# Mutating a minibinder against a RelE/ParE family toxin

The starting design is a 94-residue helical minibinder set against a type II toxin-antitoxin system RelE/ParE family toxin from Paenibacillaceae. All structures and binding outcomes here come from computation, not measurement.

Target sequence: MDWTYSSTKKMQRLLKGLNKRAPSVYAEILNRQQRIVADPDQGYSLSGDLREFRSYDFKHQGIAIRICYVCNERDAHIVFVYCGTRENFYKDVKNYLFH

Starting binder sequence: MTRKEELKKYKKRLEEAFKKFDIEAVFEIVEELMENIGFGPDEFKRYYRFLRSATSPGFYAVVVLMVIENLEDKIDEEDGDSEEDEEEEEEEEE

Predicted starting complex, target first:
């Protein structure tokens, strides 16, 4: 199955900032996005208010990184919503989506 | 009405319709945006398609958010000073 994808403006801004500050982390996130596009079932479903969203978690050079995304199976389309390295990832995603 | 004022009106209408869970109003607003050549209608055609095909409330909500973000960018572009706003936006989210 060939998935297409897009990104929220927040995701785009986060990636732009990472490209300036930490190009190695940025490059790895792009690589992991391609892995998600190849098989979006790799991520796990979040809980509660975010139960329809998935998180793909990995480590890069000792840094824990999480990518939040959502899928629309009808169109085989993925939206990358948010990425972060902070302990408060769930709270940050809720704040972005719900205000 | 200026273009900036018109964009702000669309953004407000869309936010209100979304908060009320008024799906028909959301579709109508994005359809108006899709038909308005001055706002970049090809982008809104894609959003409209995604809204109509959404299989979950989460995907629908994210697409509405993407439309709102697109409108915010267009409003900032009307000022011609988007770099300053972009910088503030990156640093002040809490």
């Amino acid at each position: 199955m060939d998935w297409t994808y897009s990104s929220t403006k927040k995701m785009q801004r986060l990636l732009k900032g990472l490209n300036k500050r930490a190009p190695s982390v940025y490059a790895e996130i792009l690589n992991r996005q391609q892995r998600i596009v190849a098989d979006p079932d790799q991520g796990y479903s979040l809980s509660g208010d975010l139960r329809e969203f998935r998180s793909y978690d990995f480590k890069h050079q000792g840094i824990a990184i999480r990518i939040c995304y959502v899928c629309n199976e009808r169109d085989a389309h993925i939206v990358f919503v948010y990425c972060g390295t902070r302990e408060n990832f769930y709270k940050d995603v809720k704040n972005y989506l719900f205000h | 009405m200026t273009r900036k004022e018109e964009l702000k009106k669309y953004k407000k209408r869309l936010e209100e319709a979304f908060k009320k869970f008024d799906i028909e109003a959301v579709f109508e607003i994005v359809e108006e945006l899709m038909e308005n050549i001055g706002f970049g209608p090809d982008e809104f055609k894609r959003y409209y398609r995604f809204l109509r095909s959404a299989t979950s409330p989460g995907f629908y909500a994210v697409v509405v958010l993407m439309v709102i973000e697109n409108l915010e960018d267009k409003i900032d572009e009307e000022d011609g000073d988007s770099e300053e706003d972009e910088e503030e936006e990156e640093e002040e989210e809490e």

Binder helix 4 lies across the target's strands, with Phe59, Val62 and Met66 meeting target Val79 and its neighbors. Further along, binder Leu65 rests on target Tyr96 and Leu97, while Glu69 and Asp73 engage target Lys9. Binder Phe50 and Ser53 in helix 3, and Thr55 in the following loop, cover the target's Asn72 to His77 segment. Each round mutates the current lead, initially this design, and is compared with it.

## Round 1: glutamate 69 to glutamine

Mutating glutamate 69 to glutamine sharply reduces predicted binding. The glutamate hydrogen bonds to target Tyr96 and the Lys9 backbone, whereas the variant cannot be placed reliably. Glutamine removes the charge and turns an acceptor into a donor, but the cause of the drop is uncertain.

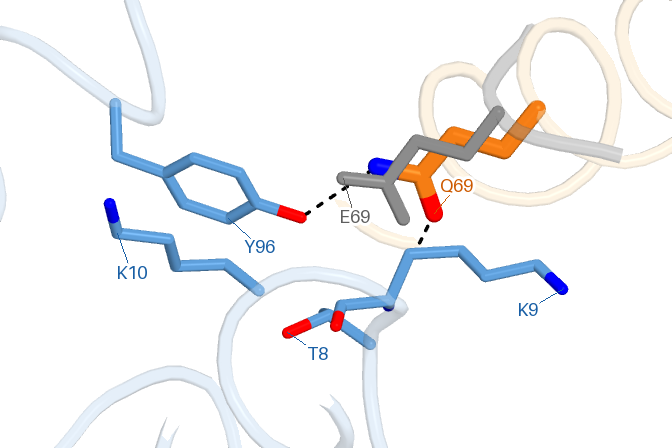
Position 69, with glutamate in gray and glutamine in orange, is shown beside target Lys9 and Tyr96 in blue. In every panel, a dashed line is a polar contact in that particular model; only those that persist from model to model count as bonds in the text.

## Round 2: aspartate 73 to glutamate

Changing aspartate 73 to glutamate leaves predicted binding essentially unchanged. Both acids form a salt bridge with target Lys9, whose flexibility probably accommodates either length.

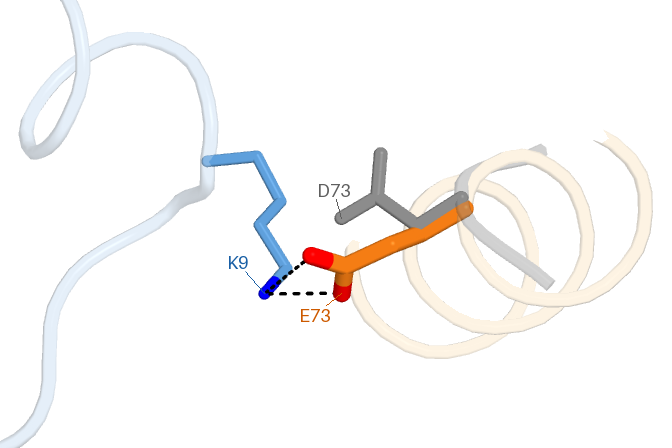
Aspartate 73 to glutamate is shown with target Lys9.

## Round 3: leucine 65 to isoleucine

With leucine 65 changed to isoleucine, predicted affinity increases. Both isomers lie against target Tyr96 and Leu97, and binder Ser53 gains a backbone hydrogen bond to target Arg74. The different branching may seat the helix slightly differently. This variant becomes the current lead.

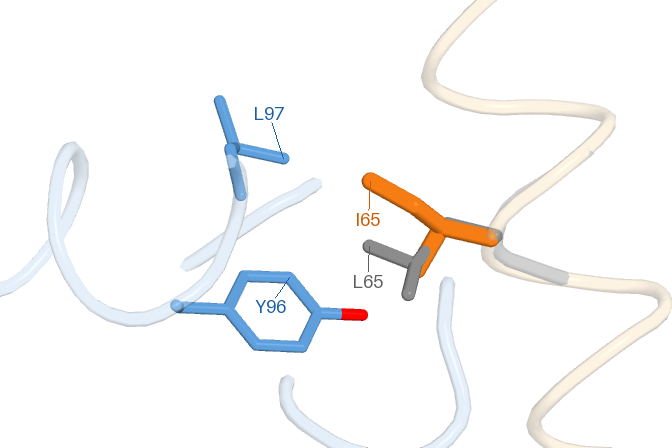
Leucine 65 to isoleucine appears beside target Tyr96 and Leu97.

## Round 4: mutations at 46, 50, 53 and 69

Arginine 46 to glutamate, phenylalanine 50 to leucine, serine 53 to aspartate and glutamate 69 to glutamine together come out far behind in the prediction. No dependable complex emerges. Binder Ser53 hydrogen bonds to target Asn72 and Asp75, so an acid there could be repelled, although the glutamine from round 1 may suffice to explain the loss.

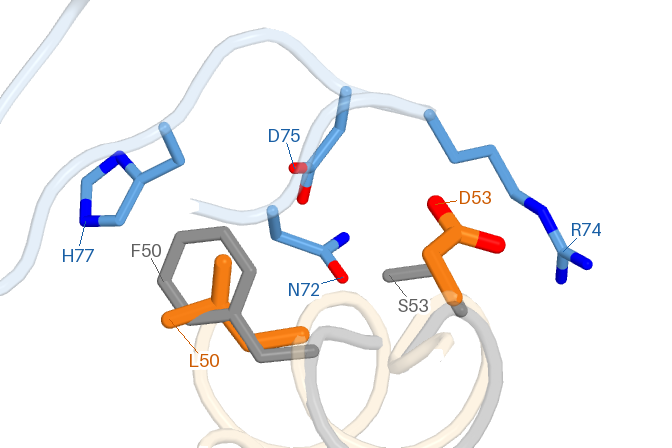
Serine 53 to aspartate and phenylalanine 50 to leucine are drawn with target Asn72, Arg74, Asp75 and His77.

## Round 5: methionine 66 to phenylalanine

Replacing methionine 66 with phenylalanine greatly reduces predicted binding. The flexible methionine fits against target Thr8 and Val79, while the variant's placement is uncertain. A rigid ring may be too bulky here.

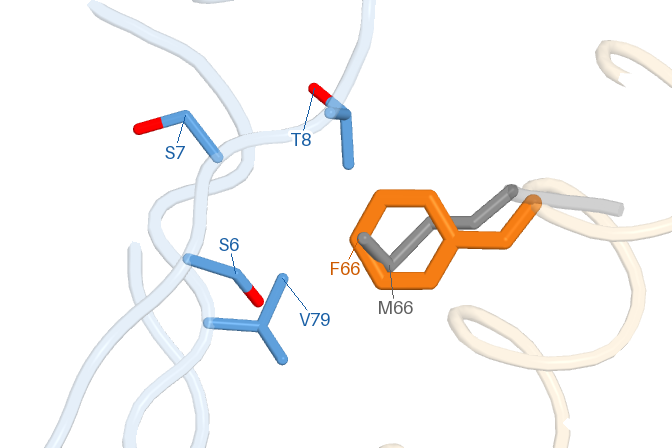
Methionine 66 to phenylalanine is shown near target Thr8 and Val79.

## Round 6: mutations at 46, 50, 59 and 66

Combining arginine 46 to threonine, phenylalanine 50 to methionine, phenylalanine 59 to glycine and methionine 66 to proline lowers predicted affinity steeply. The model finds no reliable arrangement. Glycine removes the ring covering target Val70 and Val79, and proline may distort helix 4, but their effects cannot be separated.

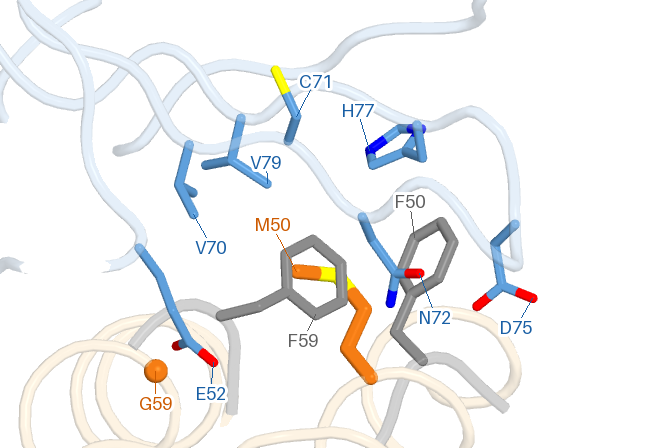
Phenylalanine 59 to glycine and phenylalanine 50 to methionine appear with target Val70, His77 and Val79.

## Round 7: mutations at 46, 53, 55 and 73

Arginine 46 to glutamate, serine 53 to glutamate, threonine 55 to asparagine and aspartate 73 to glutamate jointly reduce predicted binding. Binder position 53 keeps only its backbone hydrogen bonds, and position 55 stops hydrogen bonding to target Asn72. Position 46 loses a marginal contact, while the salt bridge at 73 persists. The small hydroxyl side chains probably fit this target loop better.

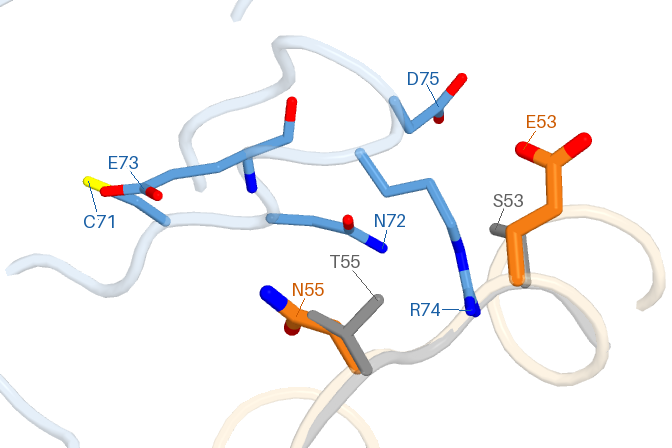
Serine 53 to glutamate and threonine 55 to asparagine are shown with target Asn72, Arg74 and Asp75.

## Round 8: phenylalanine 50 to leucine

Mutating phenylalanine 50 to leucine makes no clear difference to predicted binding. Leucine loses contact with target Asp75 but still meets His77, suggesting that a ring is optional.

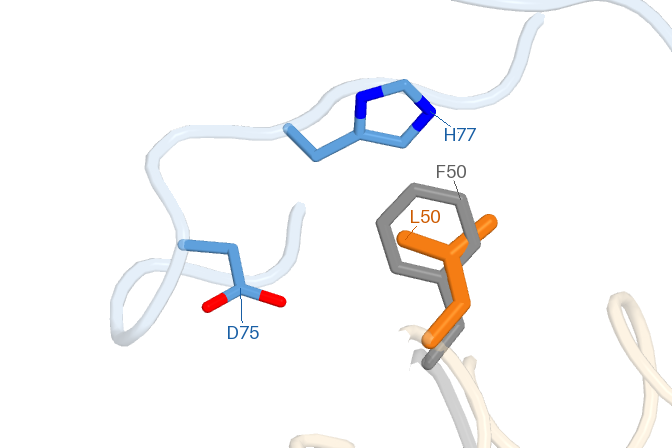
Phenylalanine 50 to leucine is drawn beside target Asp75 and His77.

## Round 9: arginine 3 to phenylalanine

Changing arginine 3 to phenylalanine comes out about level in the prediction. Neither side chain at this helix 1 position consistently reaches the target.

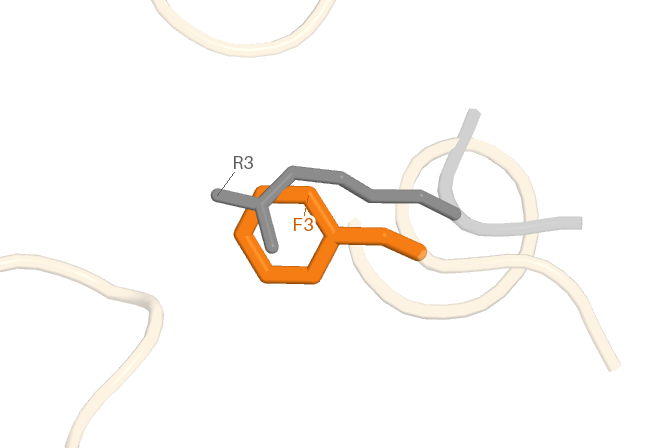
Arginine 3 to phenylalanine is shown, with no target residue near enough to draw.

## Round 10: mutations at 46, 50, 53 and 56

With arginine 46 to glutamine, phenylalanine 50 to tryptophan, serine 53 to glutamine and serine 56 to leucine, predicted affinity decreases. Binder Gln53 retains a backbone hydrogen bond to target Asn72 but loses the serine's other hydrogen bonds. Binder Trp50 contacts only target His77, and Leu56 stays against target Glu52. Position 53 is again a plausible, unproven cause.

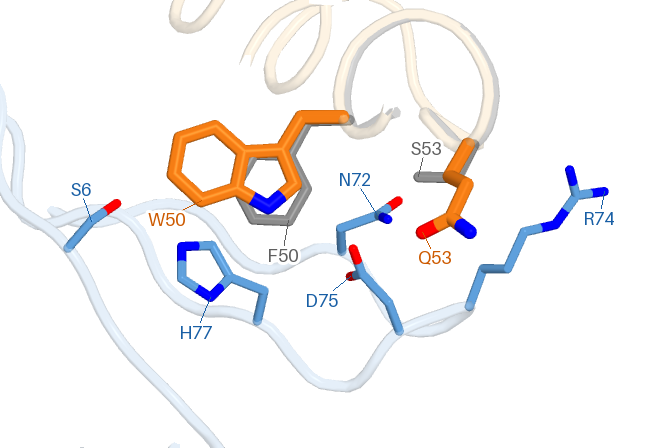
Serine 53 to glutamine and phenylalanine 50 to tryptophan appear with target Asn72, Asp75 and His77.

## Round 11: phenylalanine 59 to glutamine

The mutation of phenylalanine 59 to glutamine falls far behind in the prediction. The ring spans target Val70, Asn72, His77 and Val79, and without it no convincing complex is modelled. This patch appears to need a large nonpolar partner, consistent with round 6.

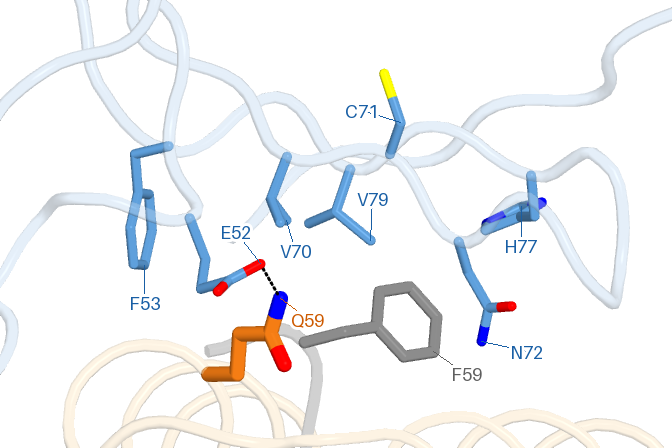
Phenylalanine 59 to glutamine is shown against target Val70, Asn72, His77 and Val79.

## Round 12: mutations at 50, 62, 66 and 73

Phenylalanine 50 to tyrosine, valine 62 to alanine, methionine 66 to glutamine and aspartate 73 to glutamate together improve predicted binding. Binder Tyr50 adds a hydrogen bond to target His77. Binder Gln66 preserves the methionine's packing and hydrogen bonds to target Ser6 and the Ser7 backbone, while Glu73 keeps the salt bridge.

Binder Ala62 retains target Val79 but gives up Phe53, Val70 and Val81, and binder Ser53 loses a hydrogen bond to target Asn72. The new polar contacts may outweigh these losses, though no single mutation can be credited. All four carry into the current lead.

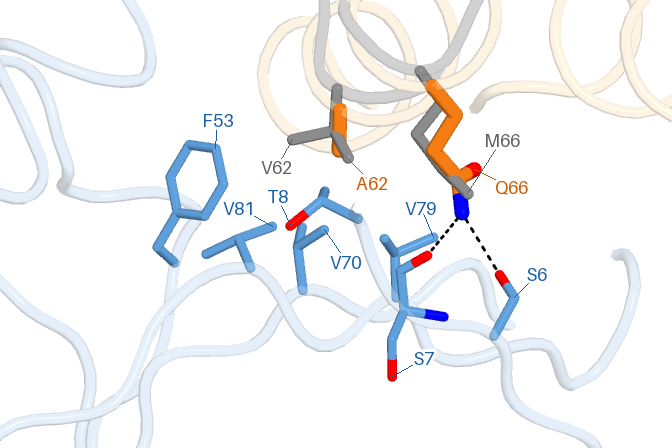
Valine 62 to alanine and methionine 66 to glutamine are drawn with target Ser6, Ser7, Thr8 and Val79.

## Round 13: mutations at 18, 88, 91 and 92

Phenylalanine 18 to isoleucine, glutamate 88 to lysine, glutamate 91 to alanine and glutamate 92 to aspartate markedly reduce predicted binding. Binder positions 18, 88 and 91 lose faint contacts with target Leu97, Lys16 and Arg13, respectively. Binder Gln66 leaves target Val79, while Ser53 regains its bond to target Asn72. These small shifts do not explain the drop. Weaker attraction between the acidic tail and basic target residues, or disturbed binder packing, might contribute.

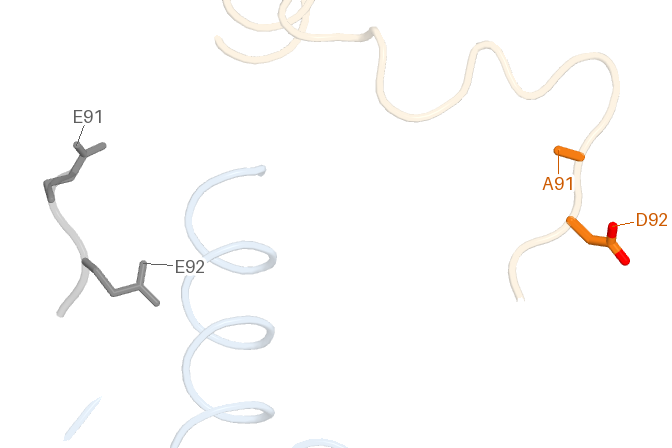
Glutamate 91 to alanine and glutamate 92 to aspartate are shown with the old binder laid onto the new pose and no target residue near enough to draw.

## Round 14: serine 56 to threonine

Changing serine 56 to threonine leaves predicted affinity about the same. Both loop residues lie against target Glu52, and binder Ser53 recovers its hydrogen bond to target Asn72 without evident benefit.

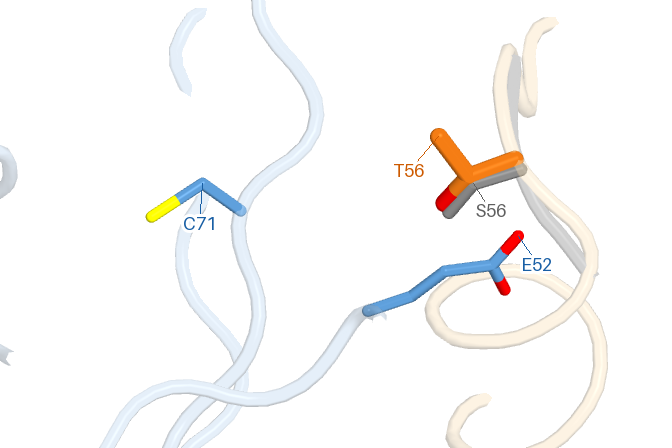
Serine 56 to threonine appears with target Glu52 and Cys71.

## Round 15: alanine 61 to arginine

Mutating alanine 61 to arginine comes out ahead in the prediction. Alanine only grazes target Phe98, whereas arginine lies along Leu97 and Phe98 and hydrogen bonds to the Leu97 backbone. Its long aliphatic stem and polar tip seem to suit the target's C-terminal helix. Arg61 joins the current lead.

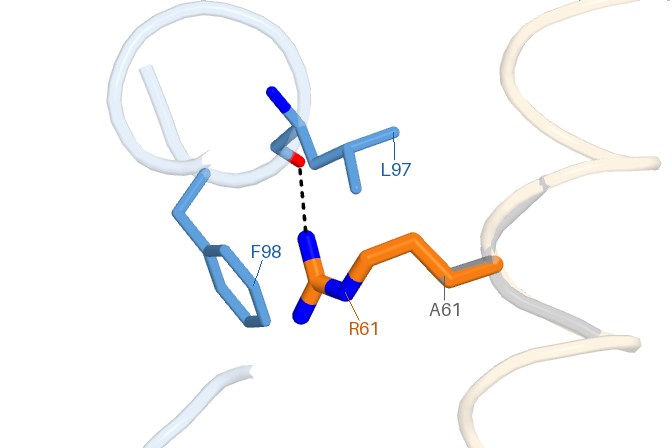
Alanine 61 to arginine is shown beside target Leu97 and Phe98.

## Round 16: glutamate 69 to glycine

With glutamate 69 changed to glycine, predicted binding is roughly unchanged. The hydrogen bonds to target Lys9 and Tyr96 disappear, while binder Gln66 gains packing against target Ser7. The glutamate is therefore dispensable in this model. Round 1 may reflect a mismatch specific to glutamine, or the starting design's greater reliance on this position.

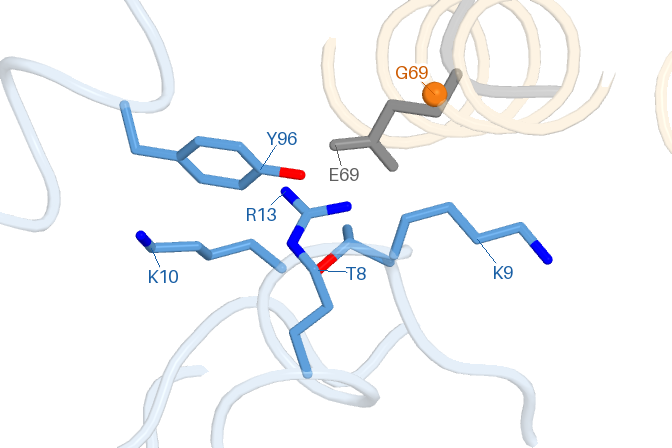
Glutamate 69 to glycine is drawn with target Lys9 and Tyr96.

## Round 17: mutations at 49, 50, 53 and 61

Arginine 49 to isoleucine, tyrosine 50 to glutamate, serine 53 to proline and arginine 61 to proline together decrease predicted affinity sharply. The binder has no well-defined position. The mutations remove side chains that hydrogen bond to target Asn72, Asp75, His77 and Leu97, and the prolines may disrupt helices 3 and 4.

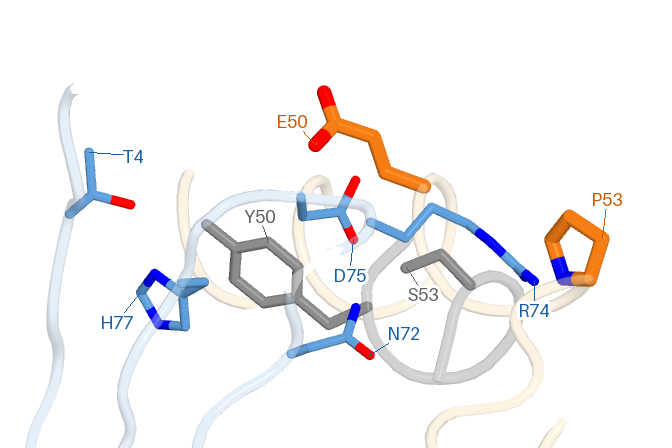
Tyrosine 50 to glutamate and serine 53 to proline are shown near target Asn72, Asp75 and His77, with the variant laid onto the earlier design's pose.

## What the target favors

The best design is the round 15 variant, carrying Tyr50, Arg61, Ala62, Ile65, Gln66 and Glu73. Its interface is confidently modelled, and its predicted binding is far better than the start's.

Final binder sequence: MTRKEELKKYKKRLEEAFKKFDIEAVFEIVEELMENIGFGPDEFKRYYRYLRSATSPGFYRAVVIQVIENLEEKIDEEDGDSEEDEEEEEEEEE

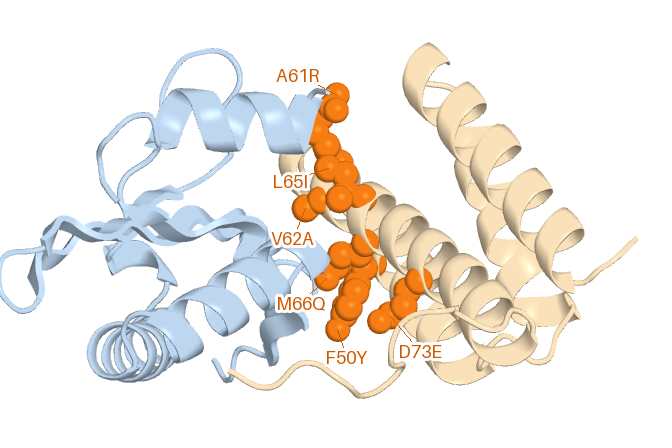
The final complex shows the target in pale blue, the binder in pale orange and the side chains that differ from the start as orange spheres.

The predictions favor a large nonpolar residue at binder position 59, over target Val70 and Val79, with Ile65 and Arg61 covering target Tyr96 to Phe98. Small hydroxyl residues at binder 53 and 55 appear to suit the target's Asn72 loop. Hydrogen-bonding Tyr50 and Gln66 are favored as part of a set with Ala62, and either acid at binder 73 pairs with target Lys9.

The predictions argue against glutamine at binder 59, phenylalanine at 66 and, at least in the starting design, glutamine at 69. Evidence from combined mutations also cautions against replacing Ser53, putting proline in the interface helices, and altering Phe18 together with the acidic tail.